# A minibinder against a Xylariales Ecp2-like protein

The binder covered two neighbouring surfaces of its target, an Ecp2 effector protein-like domain-containing protein from Xylariales. One was a largely hydrophobic N-terminal stretch. The other was a patch of strands and loops where aromatic rings lay among charged side chains. All structures and binding effects described here were predicted by computation, and none was measured.

Target sequence: MHVIPFIFTAIIALSSGVRSAHYFDTFTGRTSSFCGDTTWQNETSSTAALASDCQKIADQLRQHEKKAFELYGWKEDSTDEYLGLSTVGSCVFGAKVIHNNNALPVIANGDIADIIRDAMSHFEVGGRIGASGSMQCKPDWGDYFSQEIGWRIYTYPS

Starting binder, 92 residues: SIEEEIEEIRKTFKEMFSILNQFKKEFDKLAKAGDKDKLFQLFEQFNPFAREADYYMDDIKDEFGPIFKKDMKKMKKGLKELNDKFFKKLRE

Modelled complex:
């Protein structure tokens, strides 16, 4: 029953001050995937994240695989810094916007969980995993362009 | 009852149009001022509204779409027009 549909308490709040450059919010979407095929870079090493911690991220996110992250603050093209989206123990899944096409960048829990599963299949060695890549992601509403999102599986700062 | 659901949906469209009009007014103000930083912030706030409005219309479409056909068409047009204005203005 879809009845009490929604309340959008729109308060237009514009800031003149300096803000943290990048941040995210989450929402409940209609799809477990906004993103297409990703590229892959192996970053596994003896000091990489524990695969068991990364698996916990994937397990947690799959409990609500249609929830999603919106990435904010990429007014210009990307920097080298990843915004940590989810952390368990030694493992961080982070994302950034590589090229901003003036659309809101989105990535679903299902996208992230699939990436973690596949990264471990490709690159896990000795209970450790590190990886990065990029992909085109597109909202399932409006008439938007795809955004190129870079992602990384890494450990809390070395 | 179904009559209560119809009235709730009618109130929701009225609210969505009011919010859309607020975004339109703020867009016009910021676009005239040439304030691209605030236009980008406004776009980042507009997009979640557009998402939720589009999801809401999709949710009610099968059962209530015929009754609210004109409201849905008007809202979808308004969202698209403002989105296109953001796209055009931010790329200037």
């Amino acid at each position: 029953m879809h009845v009490i549909p929604f309340i959008f308490t729109a308060i237009i709040a514009l800031s003149s001050g300096v803000r943290s450059a990048h941040y995210f919010d989450t929402f409940t979407g209609r799809t477990s995937s906004f993103c297409g095929d990703t590229t892959w870079q192996n970053e596994t090493s003896s000091t990489a994240a524990l695969a068991s911690d990364c698996q916990k991220i994937a397990d947690q996110l799959r409990q609500h695989e249609k929830k999603a992250f919106e990435l904010y603050g990429w007014k210009e093209d990307s920097t080298d810094e990843y915004l940590g989206l989810s952390t368990v123990g030694s493992c961080v899944f982070g994302a950034k916007v590589i090229h901003n096409n003036n659309a809101l960048p989105v990535i679903a829990n299902g996208d992230i969980a699939d990436i973690i599963r596949d990264a471990m299949s490709h690159f896990e060695v000795g209970g450790r995993i590190g990886a990065s890549g990029s992909m085109q992601c597109k909202p399932d509403w409006g008439d938007y362009f795809s955004q190129e999102i870079g992602w990384r599986i890494y450990t809390y700062p070395s | 009852s179904i009559e209560e659901e119809i009235e709730e949906i009618r109130k929701t469209f009225k609210e969505m149009f009011s919010i859309l009009n607020q975004f339109k007014k703020e867009f016009d103000k910021l676009a005239k001022a040439g304030d691209k930083d605030k236009l980008f912030q406004l776009f980042e706030q507009f997009n979640p509204f557009a998402r939720e409005a589009d999801y809401y219309m999709d949710d009610i479409k099968d059962e209530f779409g015929p009754i609210f056909k004109k409201d849905m068409k008007k809202m979808k047009k308004g969202l698209k027009e403002l989105n296109d204005k953001f796209f055009k203005k931010l790329r200037e």

The binder's first helix lay along target Phe6, Phe8, Ala10, Ile12 and Leu14. Its second helix shared that stretch and also reached target Arg30, Glu70, Tyr72, Trp74, Leu104, Trp141 and Tyr144. Each mutant of the binder was made from, and compared with, the baseline, meaning the best design at that point.

## The middle of helix 2 and the helix 1 flank

In N47R+K80F, the original Asn47 had rested against target Leu104 and hydrogen-bonded to Trp141, while Lys80 had no lasting contact. The predicted effect on affinity was detrimental. Arg47 formed salt bridges with target Asp25 and Glu70, and Phe80 met target Tyr144, but binder positions 47 and 51 both lost hold of Trp141. The new charge pairs may not have repaid that loss.

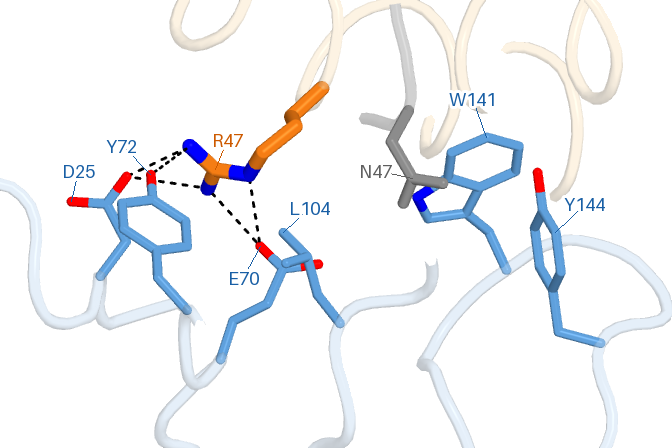
N47R is shown near target Asp25, Glu70 and Trp141, with the old side chain gray, the new one orange and target residues blue. Here and below, any dashes link polar atoms that lie close in one sampled model; a bond that most other predictions lack is treated as absent in the text.

E26L+F43H replaced a helix 1 glutamate lying against target Ile12 and Leu14, and a helix 2 phenylalanine that grazed Leu104. This mutant was predicted to bind less tightly than the baseline. Leu26 kept only Ile12, His43 brushed target Asn102, and binder Leu42 left Ile12. These small shifts gave no clear explanation.

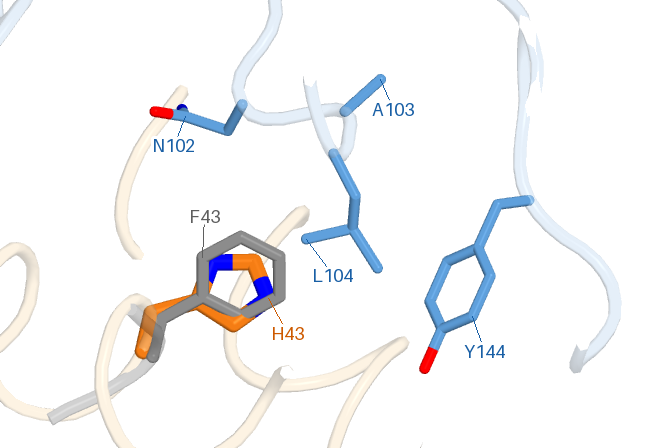
F43H is shown beside target Asn102, Ala103 and Leu104.

Before E5V+Q45M, binder Glu5 skimmed target Met1, and binder Gln45 hydrogen-bonded to the backbone of target Ala13. Once the mutations were made, the modelled grip was looser than the baseline's. Val5 and Met45 settled against target Met1 and Ile12 respectively, but the backbone bond disappeared, as did the bond from binder Asn47 to Trp141. Nonpolar contact was perhaps a poor substitute for these hydrogen bonds.

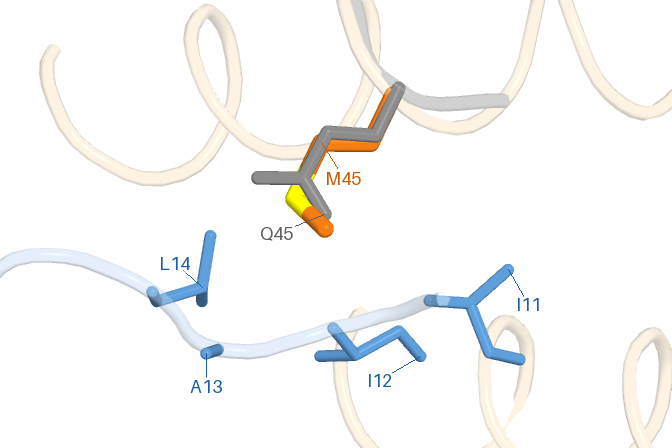
Q45M is shown near target Ile12, Ala13 and Leu14.

E8Q+E44V neutralised Glu8, which had no stable partner, and Glu44, which leaned on target Tyr72 from helix 2. With this pair included, the binder was expected to outbind the baseline. Val44 kept the Tyr72 contact, Gln8 stayed free, and binder Phe40 gained target His22. A plausible reason was the removal of negative charge near target Asp25, although neither mutation was tested alone. Both were carried forward as the new baseline.

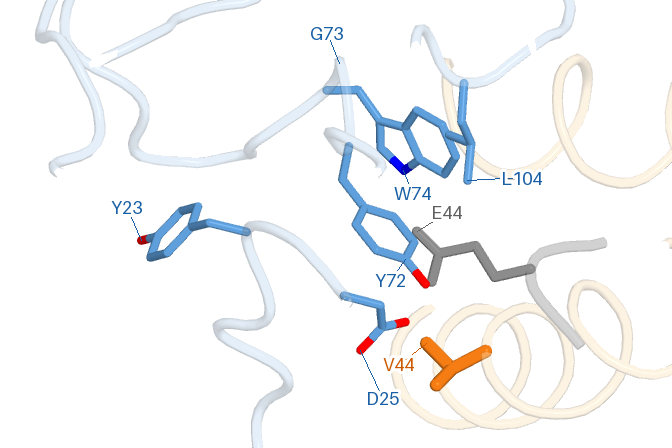
E44V is shown near target Asp25, Tyr72 and Trp74.

## The target's N-terminal stretch and aromatic loops

I19L+Q41Y altered Ile19, which sat against target Phe8 and Ala10, and Gln41, which touched target Leu14 and hydrogen-bonded to the Ser15 backbone. No effect on affinity was expected, and the baseline stayed. Both new side chains made only glancing contacts, while binder Phe46 gained target Trp141. The Ser15 bond appeared dispensable in this setting.

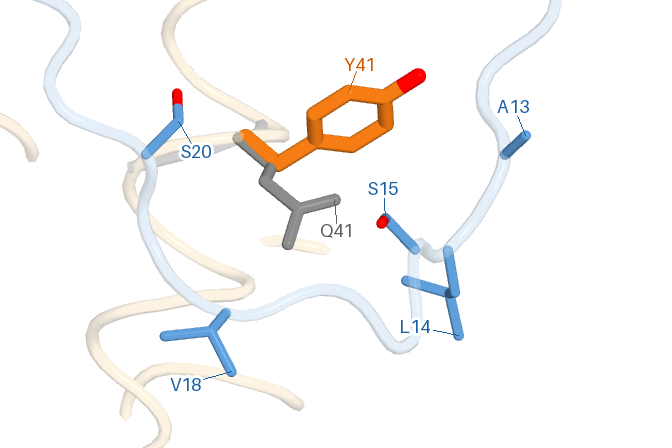
Q41Y is shown beside target Ala13, Leu14 and Ser15.

In Q22E+E63K, the old Gln22 had only brushed target Ala10 and Ile12, and the old Glu63 had lain against target Met1. The mutant was predicted to bind about as tightly as the baseline. Glu22 grazed Ile12, Lys63 had no steady partner, and binder Thr12, Met16 and Phe49 lost target Phe6. Contacts near the target's N-terminus probably contributed little.

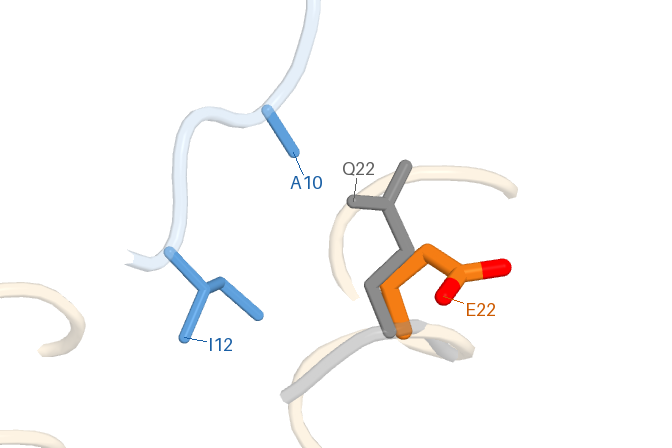
Q22E is shown with target Ala10 and Ile12.

K38Y+L79N changed two distant sites on helix 2. Lys38 had lain along target Leu14 and Ser16, hydrogen-bonding to the serine, and Leu79 had touched target Trp141. With these mutations made, the computed grip was far looser than the baseline's. The complex could not be modelled reliably, so no new contacts could be read. A bulky ring at 38 or a polar amide beside the tryptophan could have been responsible.

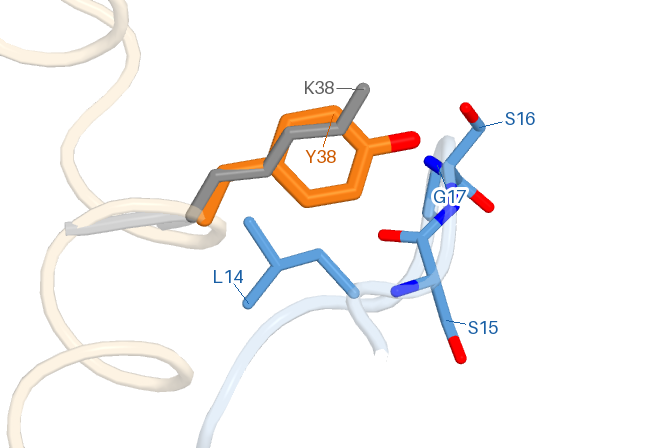
K38Y is shown near target Leu14 and Ser16, with the mutant laid onto the baseline's pose.

R51I+F87H replaced two well-connected residues. Arg51 had formed salt bridges with target Glu70 and Asp140 and touched Phe27 and Trp141, while Phe87 had nestled among target Trp74, Asn102, Ala103 and Leu104. Carrying this pair, the binder was predicted to underperform the baseline by a wide margin. Again no trustworthy arrangement emerged. Removing the charge pairs and putting a more polar ring in a largely nonpolar site were both plausible causes.

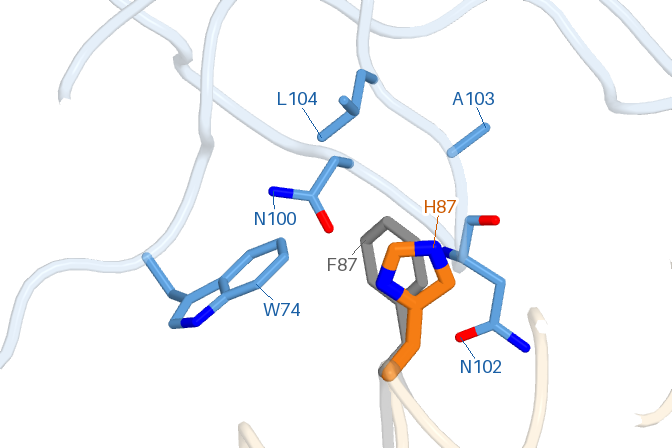
F87H is shown among target Trp74, Asn102 and Leu104, with the mutant superimposed on the baseline's pose.

E15A+I19L fell on helix 1, where Glu15 skimmed target Phe6 and Phe8, and Ile19 met target Phe8 and Ala10. The expected effect on affinity was negligible. Ala15 reached target Ile4, Leu19 kept Phe8, and binder Thr12 and Met16 moved from Phe6 to Phe8. This stretch seemed able to trade one hydrophobic contact for another.

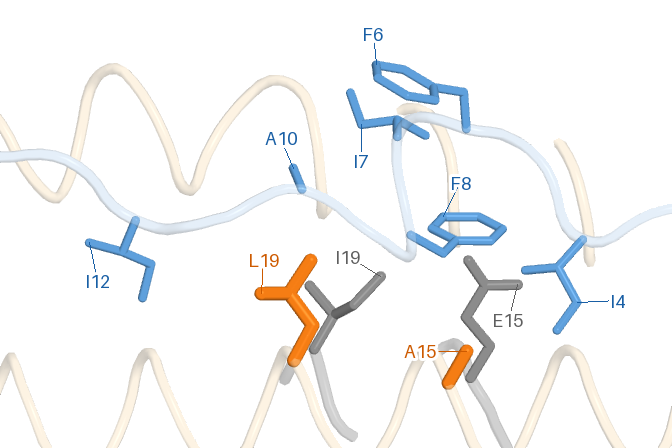
E15A+I19L is shown along target Ile4, Phe6, Phe8 and Ala10.

K38M+F87V replaced the lysine bonded to target Ser16 and the ring lodged by target Trp74 and Leu104. This mutant was predicted to bind far less tightly than the baseline. Met38 touched target Leu14 and Ser15 without the hydrogen bond, Val87 had no lasting contact, and binder Arg91 lost its bond to target Asn102. Valine was probably too short to fill the ring's site, though position 38 may have shared the cost.

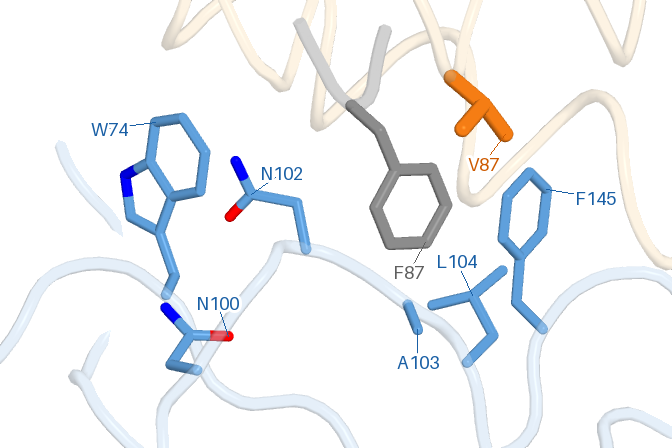
F87V is shown near target Trp74, Asn102 and Leu104.

I19L+Y56F paired the isoleucine swap beside target Phe8 and Ala10 with removal of the hydroxyl from Tyr56, which touched target Phe6. After these changes, the modelled grip was about as tight as the baseline's. Leu19 kept Ala10, Phe56 made no steady contact, and binder Thr12, Met16 and Glu52 picked up Phe8. Repacking may again have balanced the losses.

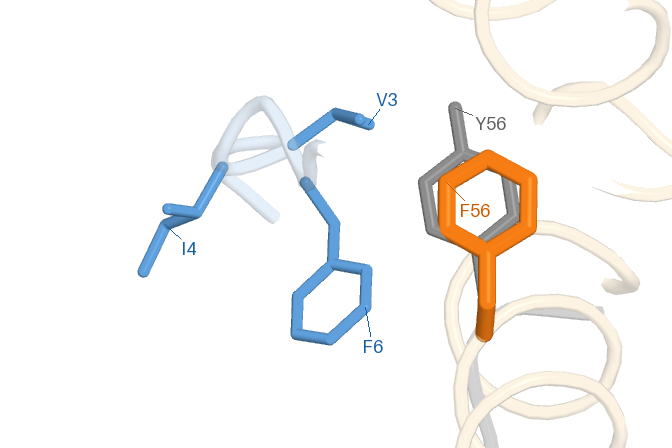
Y56F is shown with target Val3, Ile4 and Phe6.

## Around target Leu104 and Trp141

In F43H+E52Q, the baseline's Phe43 lay against target Tyr72, Trp74 and Leu104, and its Glu52 grazed target Phe6. With the pair included, the binder was expected to track the baseline closely. His43 only brushed Tyr72 and Leu104, whereas Gln52 settled on Phe6 and binder Asp58 paired with target Arg30. These gains may have offset the lighter aromatic contact, so histidine at 43 was not always costly.

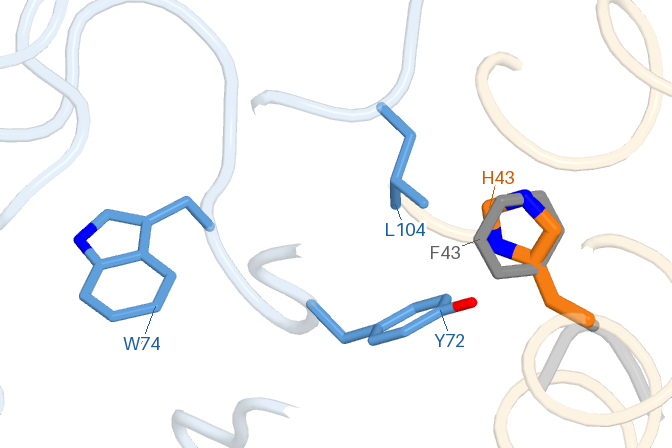
F43H is shown with target Tyr72, Trp74 and Leu104.

I19R+N83I replaced the isoleucine on target Phe8 and Ala10, along with Asn83, which touched target Trp141 and hydrogen-bonded to Tyr144 and the Asn102 backbone. The computed effect on affinity was detrimental. Arg19 kept Phe8 and bonded to the Ala10 backbone. Ile83 still touched both rings but could not make the asparagine's bonds, and binder Asp84 also lost its bond to Tyr144. Loss of this polar network was a likely cause, though a charge among helix 1's hydrophobic contacts may also have mattered.

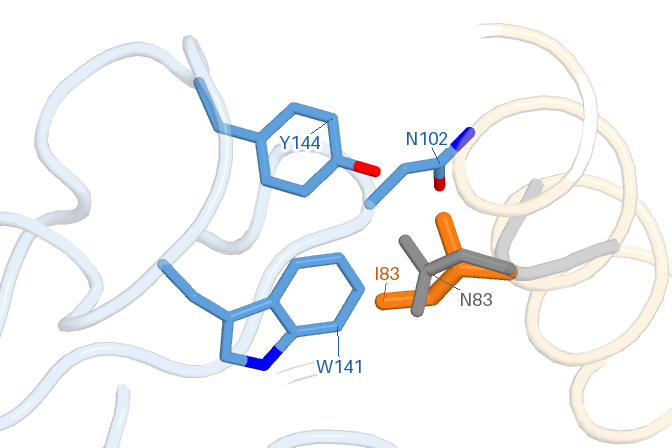
N83I is shown with target Asn102, Trp141 and Tyr144.

Before K38Q+N47L, Lys38 hydrogen-bonded to target Ser16, and Asn47 to target Glu70 and Trp141. The mutant was predicted to bind less tightly than the baseline. Gln38 bonded to the target's Ser15 backbone instead, while Leu47 lay against target Tyr72 and Leu104 with no hydrogen bonds. Like arginine earlier, leucine gave up the Trp141 bond, suggesting that a small amide suited position 47, although neither substitution was isolated.

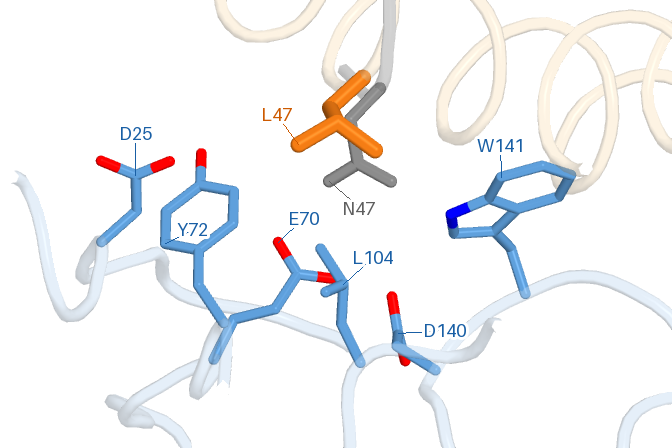
N47L is shown near target Glu70, Tyr72, Leu104 and Trp141.

I19L+E26L returned to helix 1, where Ile19 met target Phe8 and Ala10, and Glu26 met target Leu14. With both leucines present, predicted binding stayed close to the baseline's. Leu19 only skimmed target Phe6 and Phe8, and Leu26 shifted to target Ile12. E26L and F43H had now each been tolerated in other pairs, so their earlier cost may have depended on their combination or on the starting background.

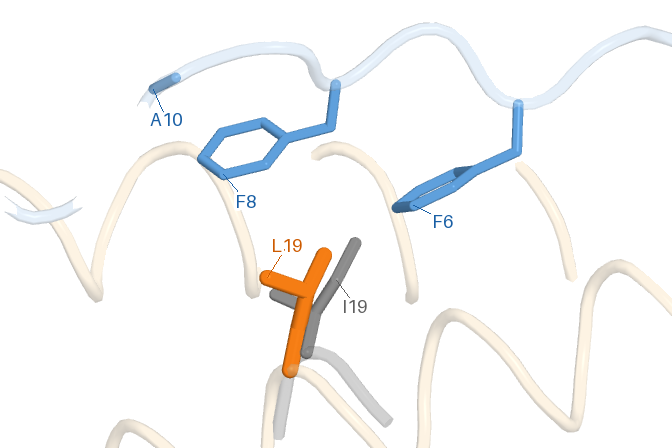
I19L is shown with target Phe6, Phe8 and Ala10.

## Around target Tyr72 and Trp74

E52V+F87Y changed the glutamate that grazed target Phe6 and added a hydroxyl to the ring seated by target Trp74, Asn102, Ala103 and Leu104. Once both were made, the binder was predicted to grip more loosely than the baseline. Val52 touched target Phe6 and Ile7. Tyr87 hydrogen-bonded to the Ala103 and Leu104 backbone but no longer packed against Leu104. Burying a hydroxyl may have cost more than those bonds returned, though Val52 could not be excluded.

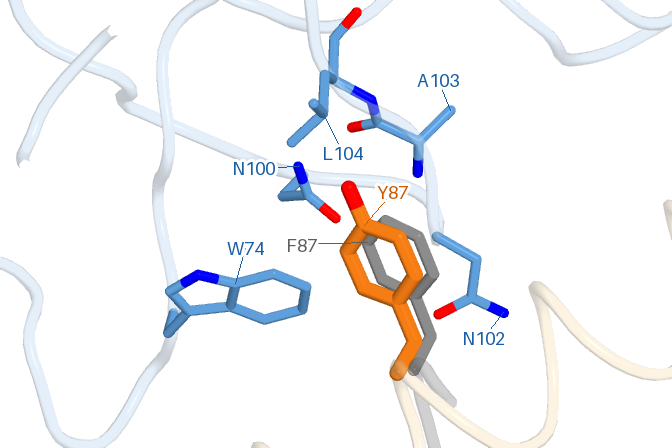
F87Y is shown near target Trp74, Ala103 and Leu104.

In F27Y+V44R, binder Phe27 had no stable target contact, and Val44 had rested on target Tyr72. With this pair included, the binder was expected to outbind the baseline. Tyr27 stayed off the interface, while Arg44 lay against target His22, hydrogen-bonded to it and formed a salt bridge with Asp25. The progression from negative to neutral to positive at 44 fitted charge complementarity with Asp25, although a contribution from Tyr27 remained possible. Both mutations entered the baseline.

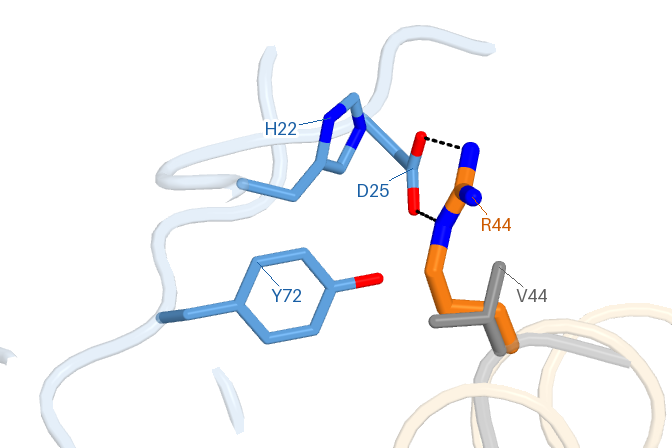
V44R is shown with target His22, Asp25 and Tyr72.

F40M+A50L replaced a ring spanning target His22, Tyr72 and Trp74, and an alanine set against target Trp141. This mutant was predicted to bind far less tightly than the baseline. Met40 kept Tyr72 and Trp74 but exchanged His22 for target Ser20. Leu50 still touched Trp141, yet binder Asn47 and Arg51 lost their hold on it. The larger side chain may have crowded the tryptophan away, and the missing ring at 40 may have added to the loss.

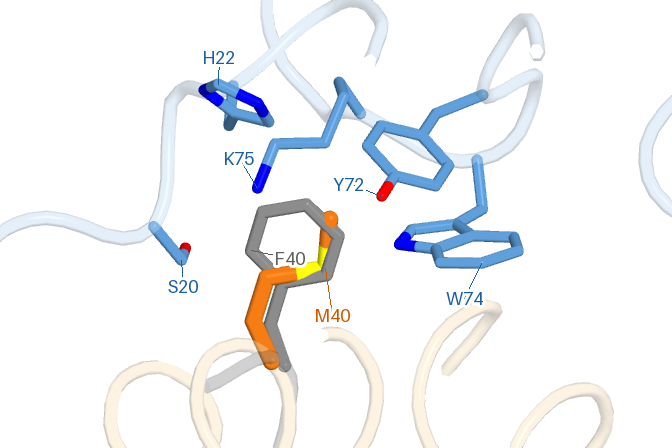
F40M is shown near target Ser20, His22, Tyr72 and Trp74.

## The whole interface

The best design carried E8Q+F27Y+E44R, with position 44 having passed through valine. It was predicted to bind more tightly than the starting binder, and its interface was modelled with confidence.

Final binder sequence: SIEEEIEQIRKTFKEMFSILNQFKKEYDKLAKAGDKDKLFQLFRQFNPFAREADYYMDDIKDEFGPIFKKDMKKMKKGLKELNDKFFKKLRE

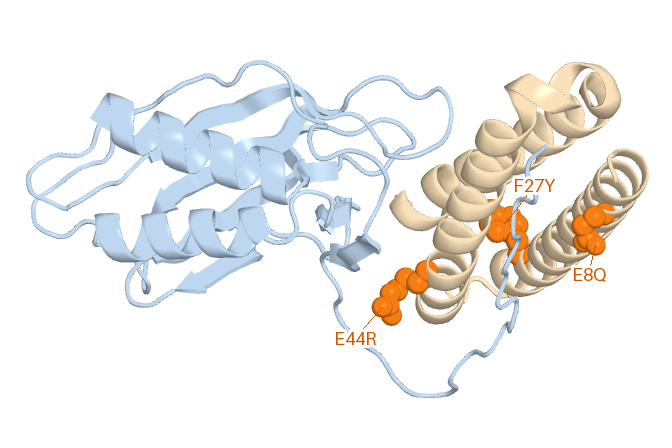
The final complex is shown with the target pale blue, the binder pale orange and side chains that differ from the start as orange spheres.

The predictions favoured a binder anchored by helix 2, although paired mutations left each single-position preference an inference. They favoured arginine at 44, facing target Asp25, and at 51, facing target Glu70 and Asp140. They also favoured hydrogen-bonding amides at binder positions 45, 47 and 83, phenylalanines at 40 and 87 beside target Trp74, and a small residue at 50 against target Trp141. Binder Lys38 seemed worth keeping, though it was only ever changed alongside other interface residues.

Contacts with the target's N-terminal stretch were generally more forgiving, and reshuffling them brought no predicted gain. The models argued against an acid at binder position 44, a smaller or more polar side chain at 87, and changes that broke the hydrogen bonds from binder Asn47 and Asn83 to target Trp141 and Tyr144.